Client: The target is a HigA family addiction module antidote protein from Spirochaetales: MDKDTYRIDLGTFGDYIKEDWMEPLGLSAYRLAKDIGISSAALGKILAGKNRMSNDVCWRLARYFGTSPNFFLTVQADYELRNSMDLFLKETEDLPVYNWGG

The starting minibinder is: SEEEEEEIDAKIDIFMELMIEDLDDIDPSSLNEQLFSILTRVVKSLKENDTFNEKELEEMFEIFKEFVEEFAGDEDDEELVEITLEEFIELVEN

Computed backbone of the complex, before any changes:
């Protein structure tokens, strides 16, 4: 396979946090974890895509970066859906649609 | 200093990333042994490319303890992998 077929995913929510927030601001994972008061291990797993971000961490990030309280959870959900969309569309294309009509 | 803190942050981030990379297959039934094994491999890998001063070793030790606490779950009943800072430093130096 060549690099043209290497393009697999949009990345993870963790990649989004690293690339769109931490890198432009010069923040390390260690420093971010310290500043928002969670363990470095917990943050590291979220950034690596191994754990979902909890509501608690979402509130801490939102306070720290000055966003709406639910902003990062909304982004996380969007990444999860988009990264699985093609697979689940295929798996559901034959499912019935509930008939709300009369 | 600010420059010293920035350099420590970068080394700590690399340590964290290497620890996390090996965590995918941890079996809860032998958690302590697996964490110690991961630590040993990570430390050996880091020593090939860098050296660590005392302050950096102390921070790495605190991070390692956070990983142990994250996986322990319950009150410590029997912590065979629990190590002291002195033991951690010996591992890094060997």
């Amino acid at each position: 396979m060549d690099k043209d077929t290497y393009r697999i995913d949009l990345g993870t929510f963790g990649d989004y946090i690293k690339e769109d927030w931490m890198e432009p601001l010069g923040l390390s994972a260690y420093r971010l974890a310290k500043d928002i008061g969670i363990s470095s291990a917990a943050l590291g797993k979220i950034l690596a895509g191994k754990n979902r971000m909890s509501n608690d961490v979402c509130w801490r990030l939102a306070r720290y970066f000055g966003t709406s309280p639910n902003f990062f959870l909304t982004v996380q959900a969007d990444y999860e859906l988009r990264n699985s969309m093609d697979l689940f569309l295929k798996e559901t294309e034959d499912l019935p649609v509930y008939n709300w009509g009369g | 200093s600010e420059e010293e803190e920035e350099e420590i942050d970068a080394k700590i981030d690399i340590f964290m990333e290497l620890m996390i990379e090996d965590l995918d297959d941890i079996d809860p039934s032998s958690l302590n042994e697996q964490l110690f094994s991961i630590l040993t491999r990570v430390v050996k890998s880091l020593k090939e490319n860098d050296t660590f001063n005392e302050k950096e070793l102390e921070e790495m030790f605190e991070i390692f303890k956070e990983f142990v606490e994250e996986f322990a779950g319950d009150e410590d009943d029997e912590e065979l992998v629990e190590i002291t800072l002195e033991e951690f430093i010996e591992l890094v130096e060997n």

Consultant: All structures and effects on binding here are computed predictions, not measurements.

Client: Does the binder variant E5I, L23V, E59D retain, exceed or fall short of the starting design's binding?

Consultant: It is predicted to retain it, so the start remains the parent, our best design so far. In helix 3, Asp59 keeps the glutamate's hydrogen bond to target Tyr30. In helix 1, position 5 makes no lasting contact either way, and Val23 only grazes the target.

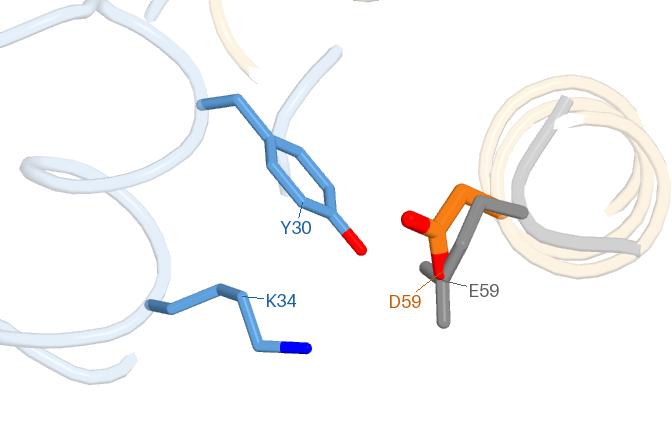
E59D near target Tyr30 and Lys34, with the old side chain gray, the new one orange and target residues blue. Each close-up shows one of several predicted models, with close polar atoms joined by dashes; the text goes by what most predictions agree on, which may be fewer bonds.

Client: Should I8F, D9E be considered a downgrade?

Consultant: No, a large predicted upgrade, and it becomes the parent. In helix 1, Phe8 reaches target Tyr30, which isoleucine did not. Glu9 also lies against that ring and hydrogen-bonds to target Ser28, giving up the aspartate's salt bridge to Arg31. Covering the tyrosine with larger side chains plausibly helps, though neither change is isolated.

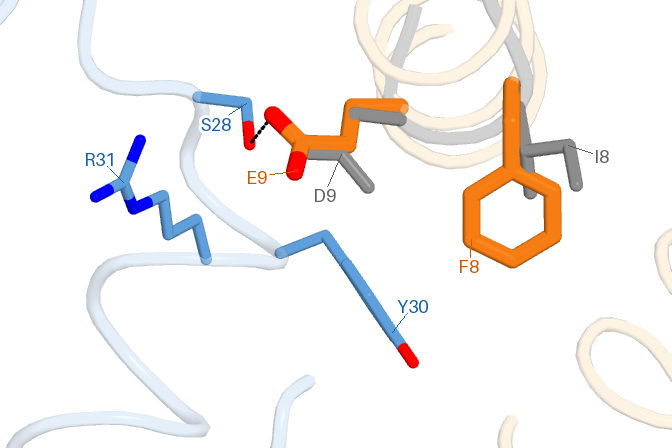
D9E and I8F with target Ser28, Tyr30 and Arg31.

Client: What does S29E, V81A do to affinity?

Consultant: Predicted affinity stays about level, and the parent stands. Both positions lie in binder loops, with no persistent target contact before or after.

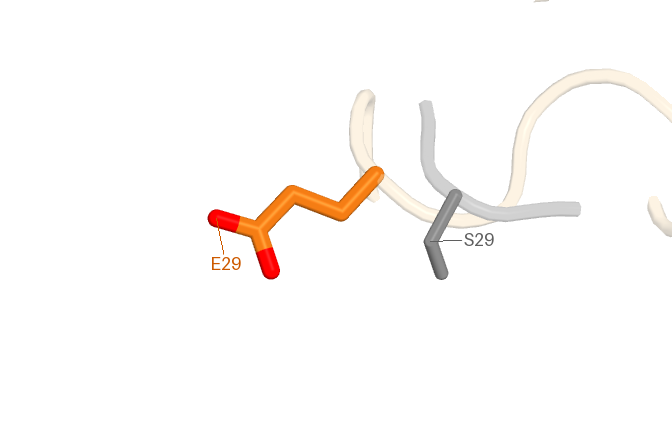
S29E, with no target residue close enough to draw.

Client: Is E9D, E59D deleterious to binding?

Consultant: Yes, severely so in the prediction. Asp9 regains the salt bridge to target Arg31 but leaves Tyr30, while Asp59 loses its hydrogen bond to that tyrosine and hardly reaches it. Since E59D was tolerated earlier, the cost may come from position 9 or from shortening both acids together.

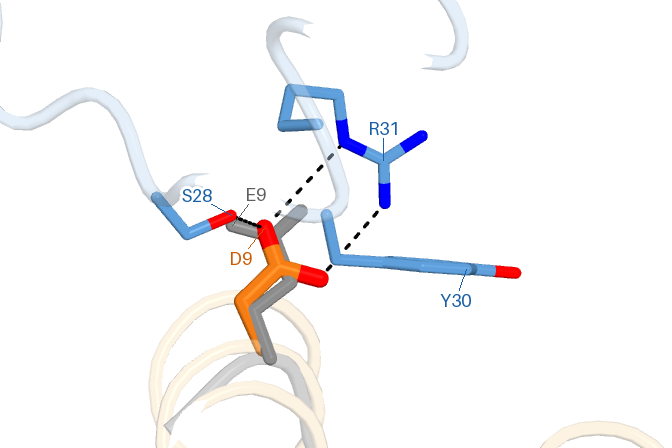
E9D with target Ser28, Tyr30 and Arg31.

Client: Is binding preserved in E9K, D24E, E66Q?

Consultant: No, predicted binding is greatly reduced. Lys9 abandons target Ser28 and Tyr30, perhaps repelled by nearby Arg31. Loop residue Glu24 swaps a salt bridge with target Lys50 for one with Lys18, but approaches the like-charged Asp15. In helix 3, Gln66 keeps the hydrogen bond to the target backbone at Ser40 but loses that at Ala41.

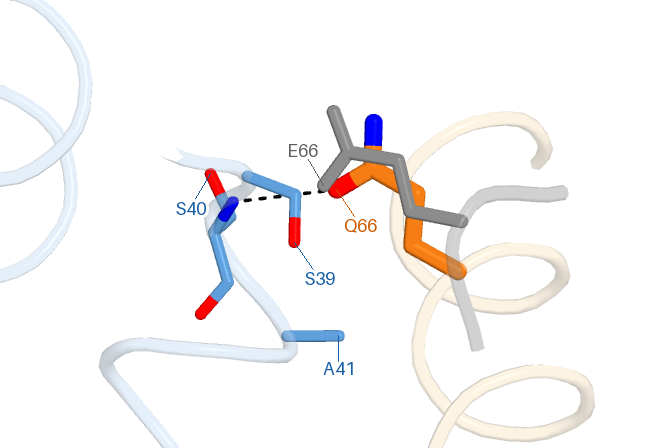
E66Q with target Ser39, Ser40 and Ala41.

Client: Does D13H, E59I outperform the parent?

Consultant: No, it is predicted to underperform badly, with no reliable bound arrangement. In the parent, Asp13 in helix 1 hydrogen-bonds to the target backbone at Ala29 and Tyr30, and Glu59 bonds to Tyr30. A small carboxylate suits exposed backbone amides, and histidine may be a poor substitute.

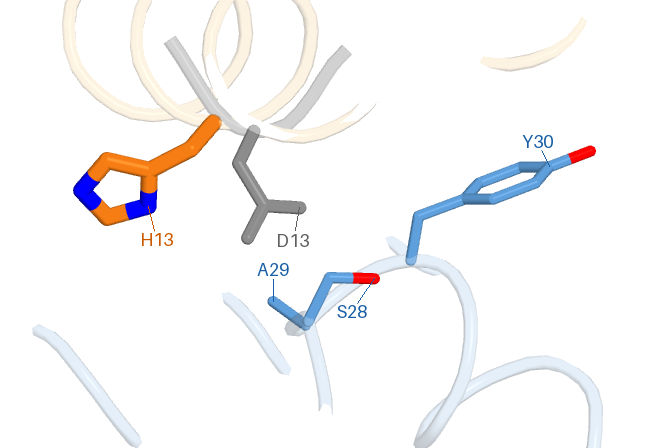
D13H with target Ser28, Ala29 and Tyr30.

Client: Does E9H, I63F retain, exceed or fall short of the parent's binding?

Consultant: It falls short in the prediction. His9 touches target Ser28, Tyr30 and Arg31 but lacks the glutamate's hydrogen bond. In helix 3, Phe63 extends from target Ser40 onto Ala41, while binder Phe67 loses Ala41 and Lys45. The new ring may crowd its neighbor out.

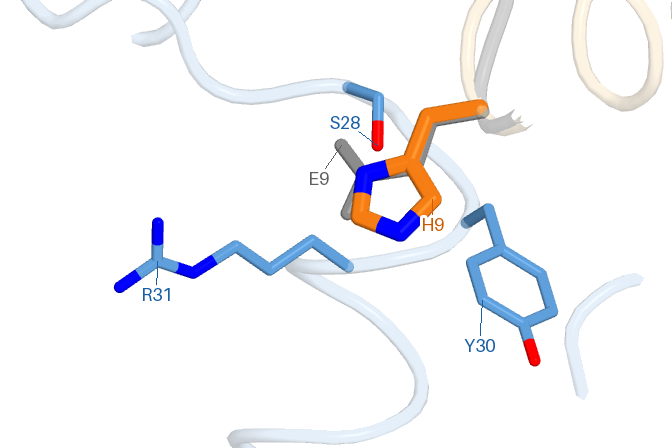
E9H with target Ser28, Tyr30 and Arg31.

Client: Is M16I, I20V, S45K a downgrade?

Consultant: No, a predicted upgrade, and all three changes carry forward. In helix 1, Ile16 adds target Tyr30 to the methionine's contact with Ser40. Val20 keeps target Gly44 and Lys50 and adds Lys45. Compact branched side chains may fit this surface of small residues more closely. The binder's own position 45, in helix 2, stays off the interface.

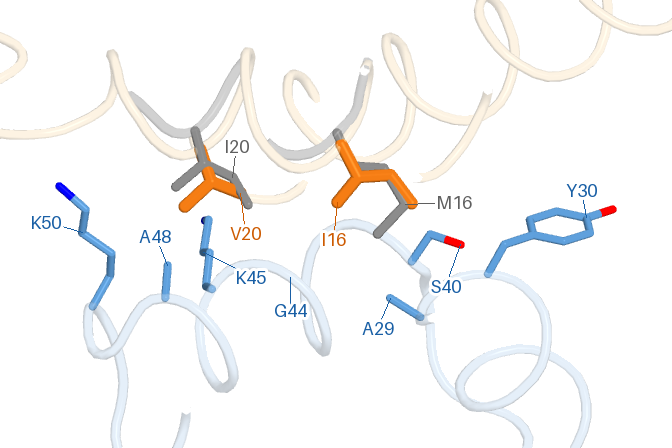
I20V and M16I with target residues including Tyr30, Ser40, Gly44, Lys45 and Lys50.

Client: What does E9Q, I16L do to affinity?

Consultant: It leaves predicted affinity much the same, so we keep the parent. Gln9 holds target Ser28 and Tyr30 without the salt bridge that Glu9 makes to Arg31 in this parent, suggesting the charge is dispensable. Leu16 stays on target Ser40 and trades Tyr30 for Gly44.

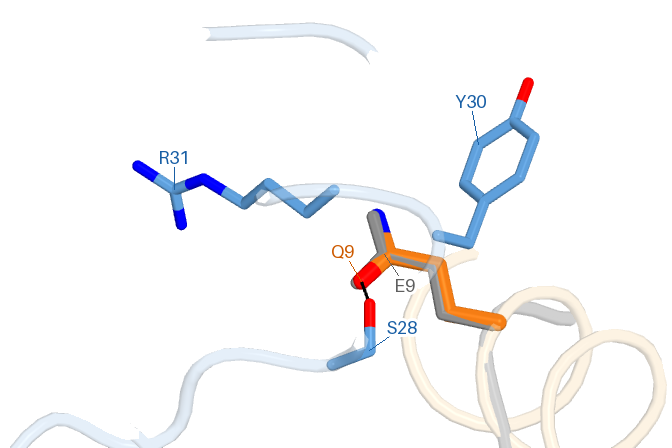
E9Q with target Ser28, Tyr30 and Arg31.

Client: Is E9F, F67Y, E70R deleterious?

Consultant: Yes, predicted binding drops sharply, and no dependable pose emerges. Phe9 cannot supply the glutamate's polar bonds, and Tyr67 adds a hydroxyl to a ring that rested on target Ala41 and Lys45. Glu70, in helix 3, bonded to target Ser39, the Ala42 backbone and Lys45, which would probably repel arginine. Any of these could contribute.

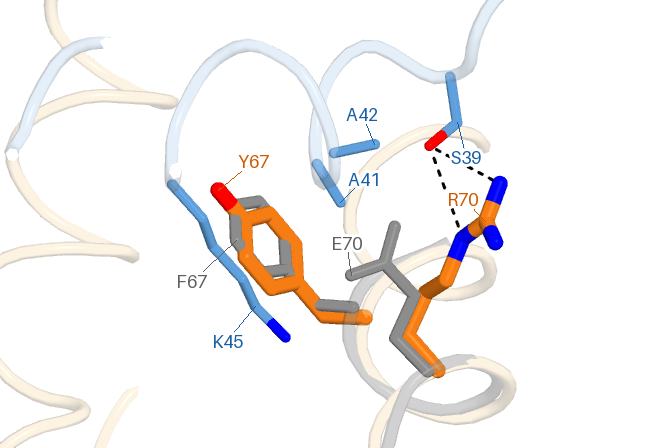
E70R and F67Y with target Ser39, Ala41, Ala42 and Lys45.

Client: Is binding preserved in E9D, E59A?

Consultant: Yes, essentially preserved in the prediction, and the parent stays. Asp9 keeps its hydrogen bond to target Ser28 but loses Tyr30 and Arg31. Ala59 gives up a salt bridge to target Lys34 yet still touches Tyr30, now joined by binder Ile63. That may compensate, but the contacts don't fully explain why shortening both positions cost so much earlier.

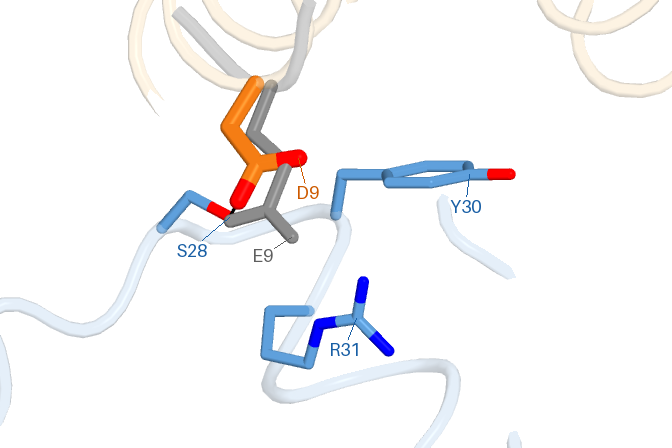
E9D with target Ser28, Tyr30 and Arg31.

Client: Does I12L, I63T outperform the parent?

Consultant: No, its predicted binding is far weaker. Leu12, in helix 1, sits against target Tyr30 as isoleucine did. The smaller, polar Thr63 only brushes target Ser40, and binder Glu66 and Glu70 lose bonds to target Ala41, Ala42 and Lys45. This suggests that Ile63 helps seat helix 3.

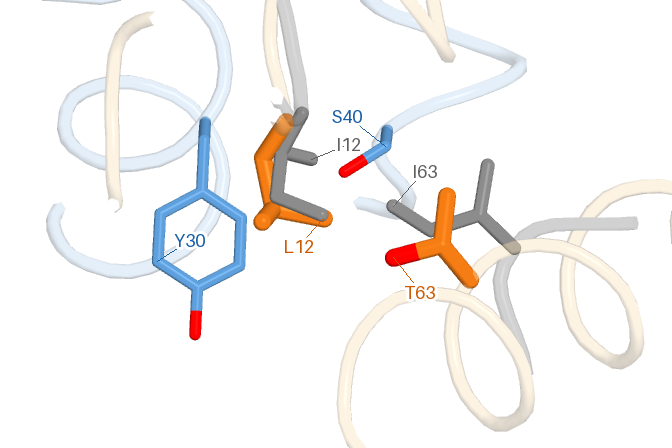
I12L and I63T with target Tyr30 and Ser40.

Client: Does I12M, F71E retain, exceed or fall short of the parent's binding?

Consultant: It is predicted to exceed it, and becomes the parent. Met12 maintains the contact with target Tyr30. In helix 3, Phe71 only skimmed target Lys45, whereas Glu71 forms a salt bridge with it. That charge pairing is a plausible reason, though the methionine may also contribute.

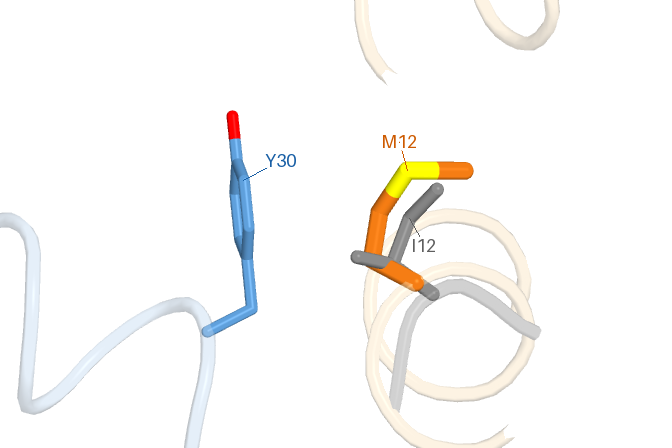
I12M with target Tyr30.

Client: Should I16M, I63W count as a downgrade?

Consultant: Yes, a large predicted downgrade. Met16 keeps target Tyr30 and Ser40 and adds Ala29, but Trp63 shifts from Tyr30 toward Ala41. Binder Glu5 and Glu9 both lose salt bridges to target Arg31. The bulky indole may push the binder out of position, and the return to methionine could cost something too.

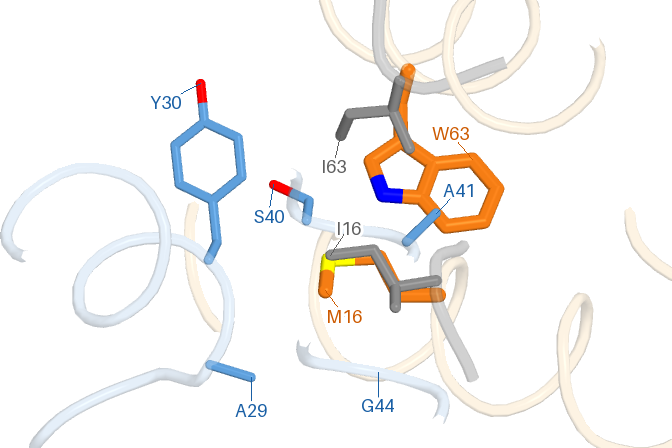
I16M and I63W with target Ala29, Tyr30, Ser40, Ala41 and Gly44.

Client: What does E9R, D13N, E71G do to affinity?

Consultant: It lowers predicted affinity. Arg9 replaces a salt bridge to target Arg31 with a like-charge encounter. Asn13 keeps the hydrogen bond to the target backbone at Ala29 but not at Tyr30, and Gly71 forfeits the salt bridge to target Lys45. Each change removes an acid, so the blame may be shared.

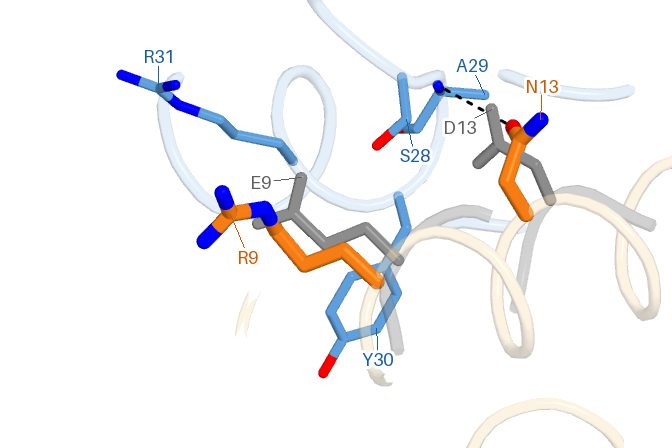
E9R and D13N with target Ser28, Ala29, Tyr30 and Arg31.

Client: Is D13F, I63T deleterious?

Consultant: Yes, strongly so in the prediction, which finds no convincing placement. Phenylalanine cannot reproduce Asp13's hydrogen bonds to the target backbone, and threonine offers less nonpolar surface where Ile63 met target Tyr30 and Ser40.

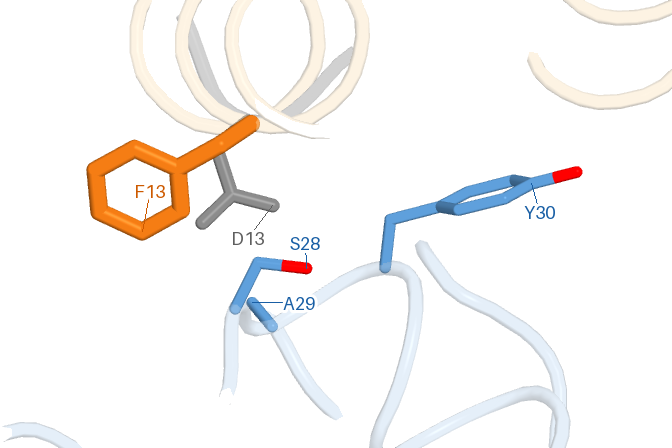
D13F with target Ser28, Ala29 and Tyr30.

Client: Which design is best overall?

Consultant: The I12M, F71E variant, which also carries I8F, D9E, M16I, I20V and S45K. It is predicted to bind far better than the start, through a confidently modelled interface.

Its sequence is: SEEEEEEFEAKMDIFIELMVEDLDDIDPSSLNEQLFSILTRVVKKLKENDTFNEKELEEMFEIFKEFVEEEAGDEDDEELVEITLEEFIELVEN

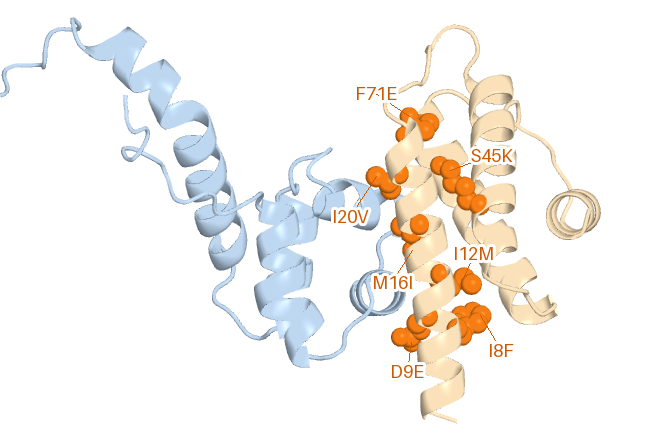
The final complex, with the target pale blue, the binder pale orange and side chains that differ from the start as orange spheres.

Client: What does this target want from a binder?

Consultant: The predictions favor nonpolar cover for target Tyr30, supplied by Phe8, Met12, Ile16 and Ile63, with compact Val20 over target Gly44 and Phe67 on Ala41. Around these they favor acids. Asp13 and Glu66 bond to the target backbone, Glu70 bonds to Ser39, and Glu9, Asp24 and Glu71 pair with target Arg31, Lys50 and Lys45, respectively.

Position 9 seems to want a hydrogen bond to target Ser28 more than a charge: glutamine is tolerated, and aspartate is in one setting. Position 59 can accept alanine.

The predictions argue against basic or aromatic residues at 9, arginine at 70, replacing Asp13, and putting either threonine or an aromatic ring at 63. Each of those comes with other changes, so these warnings are inferences.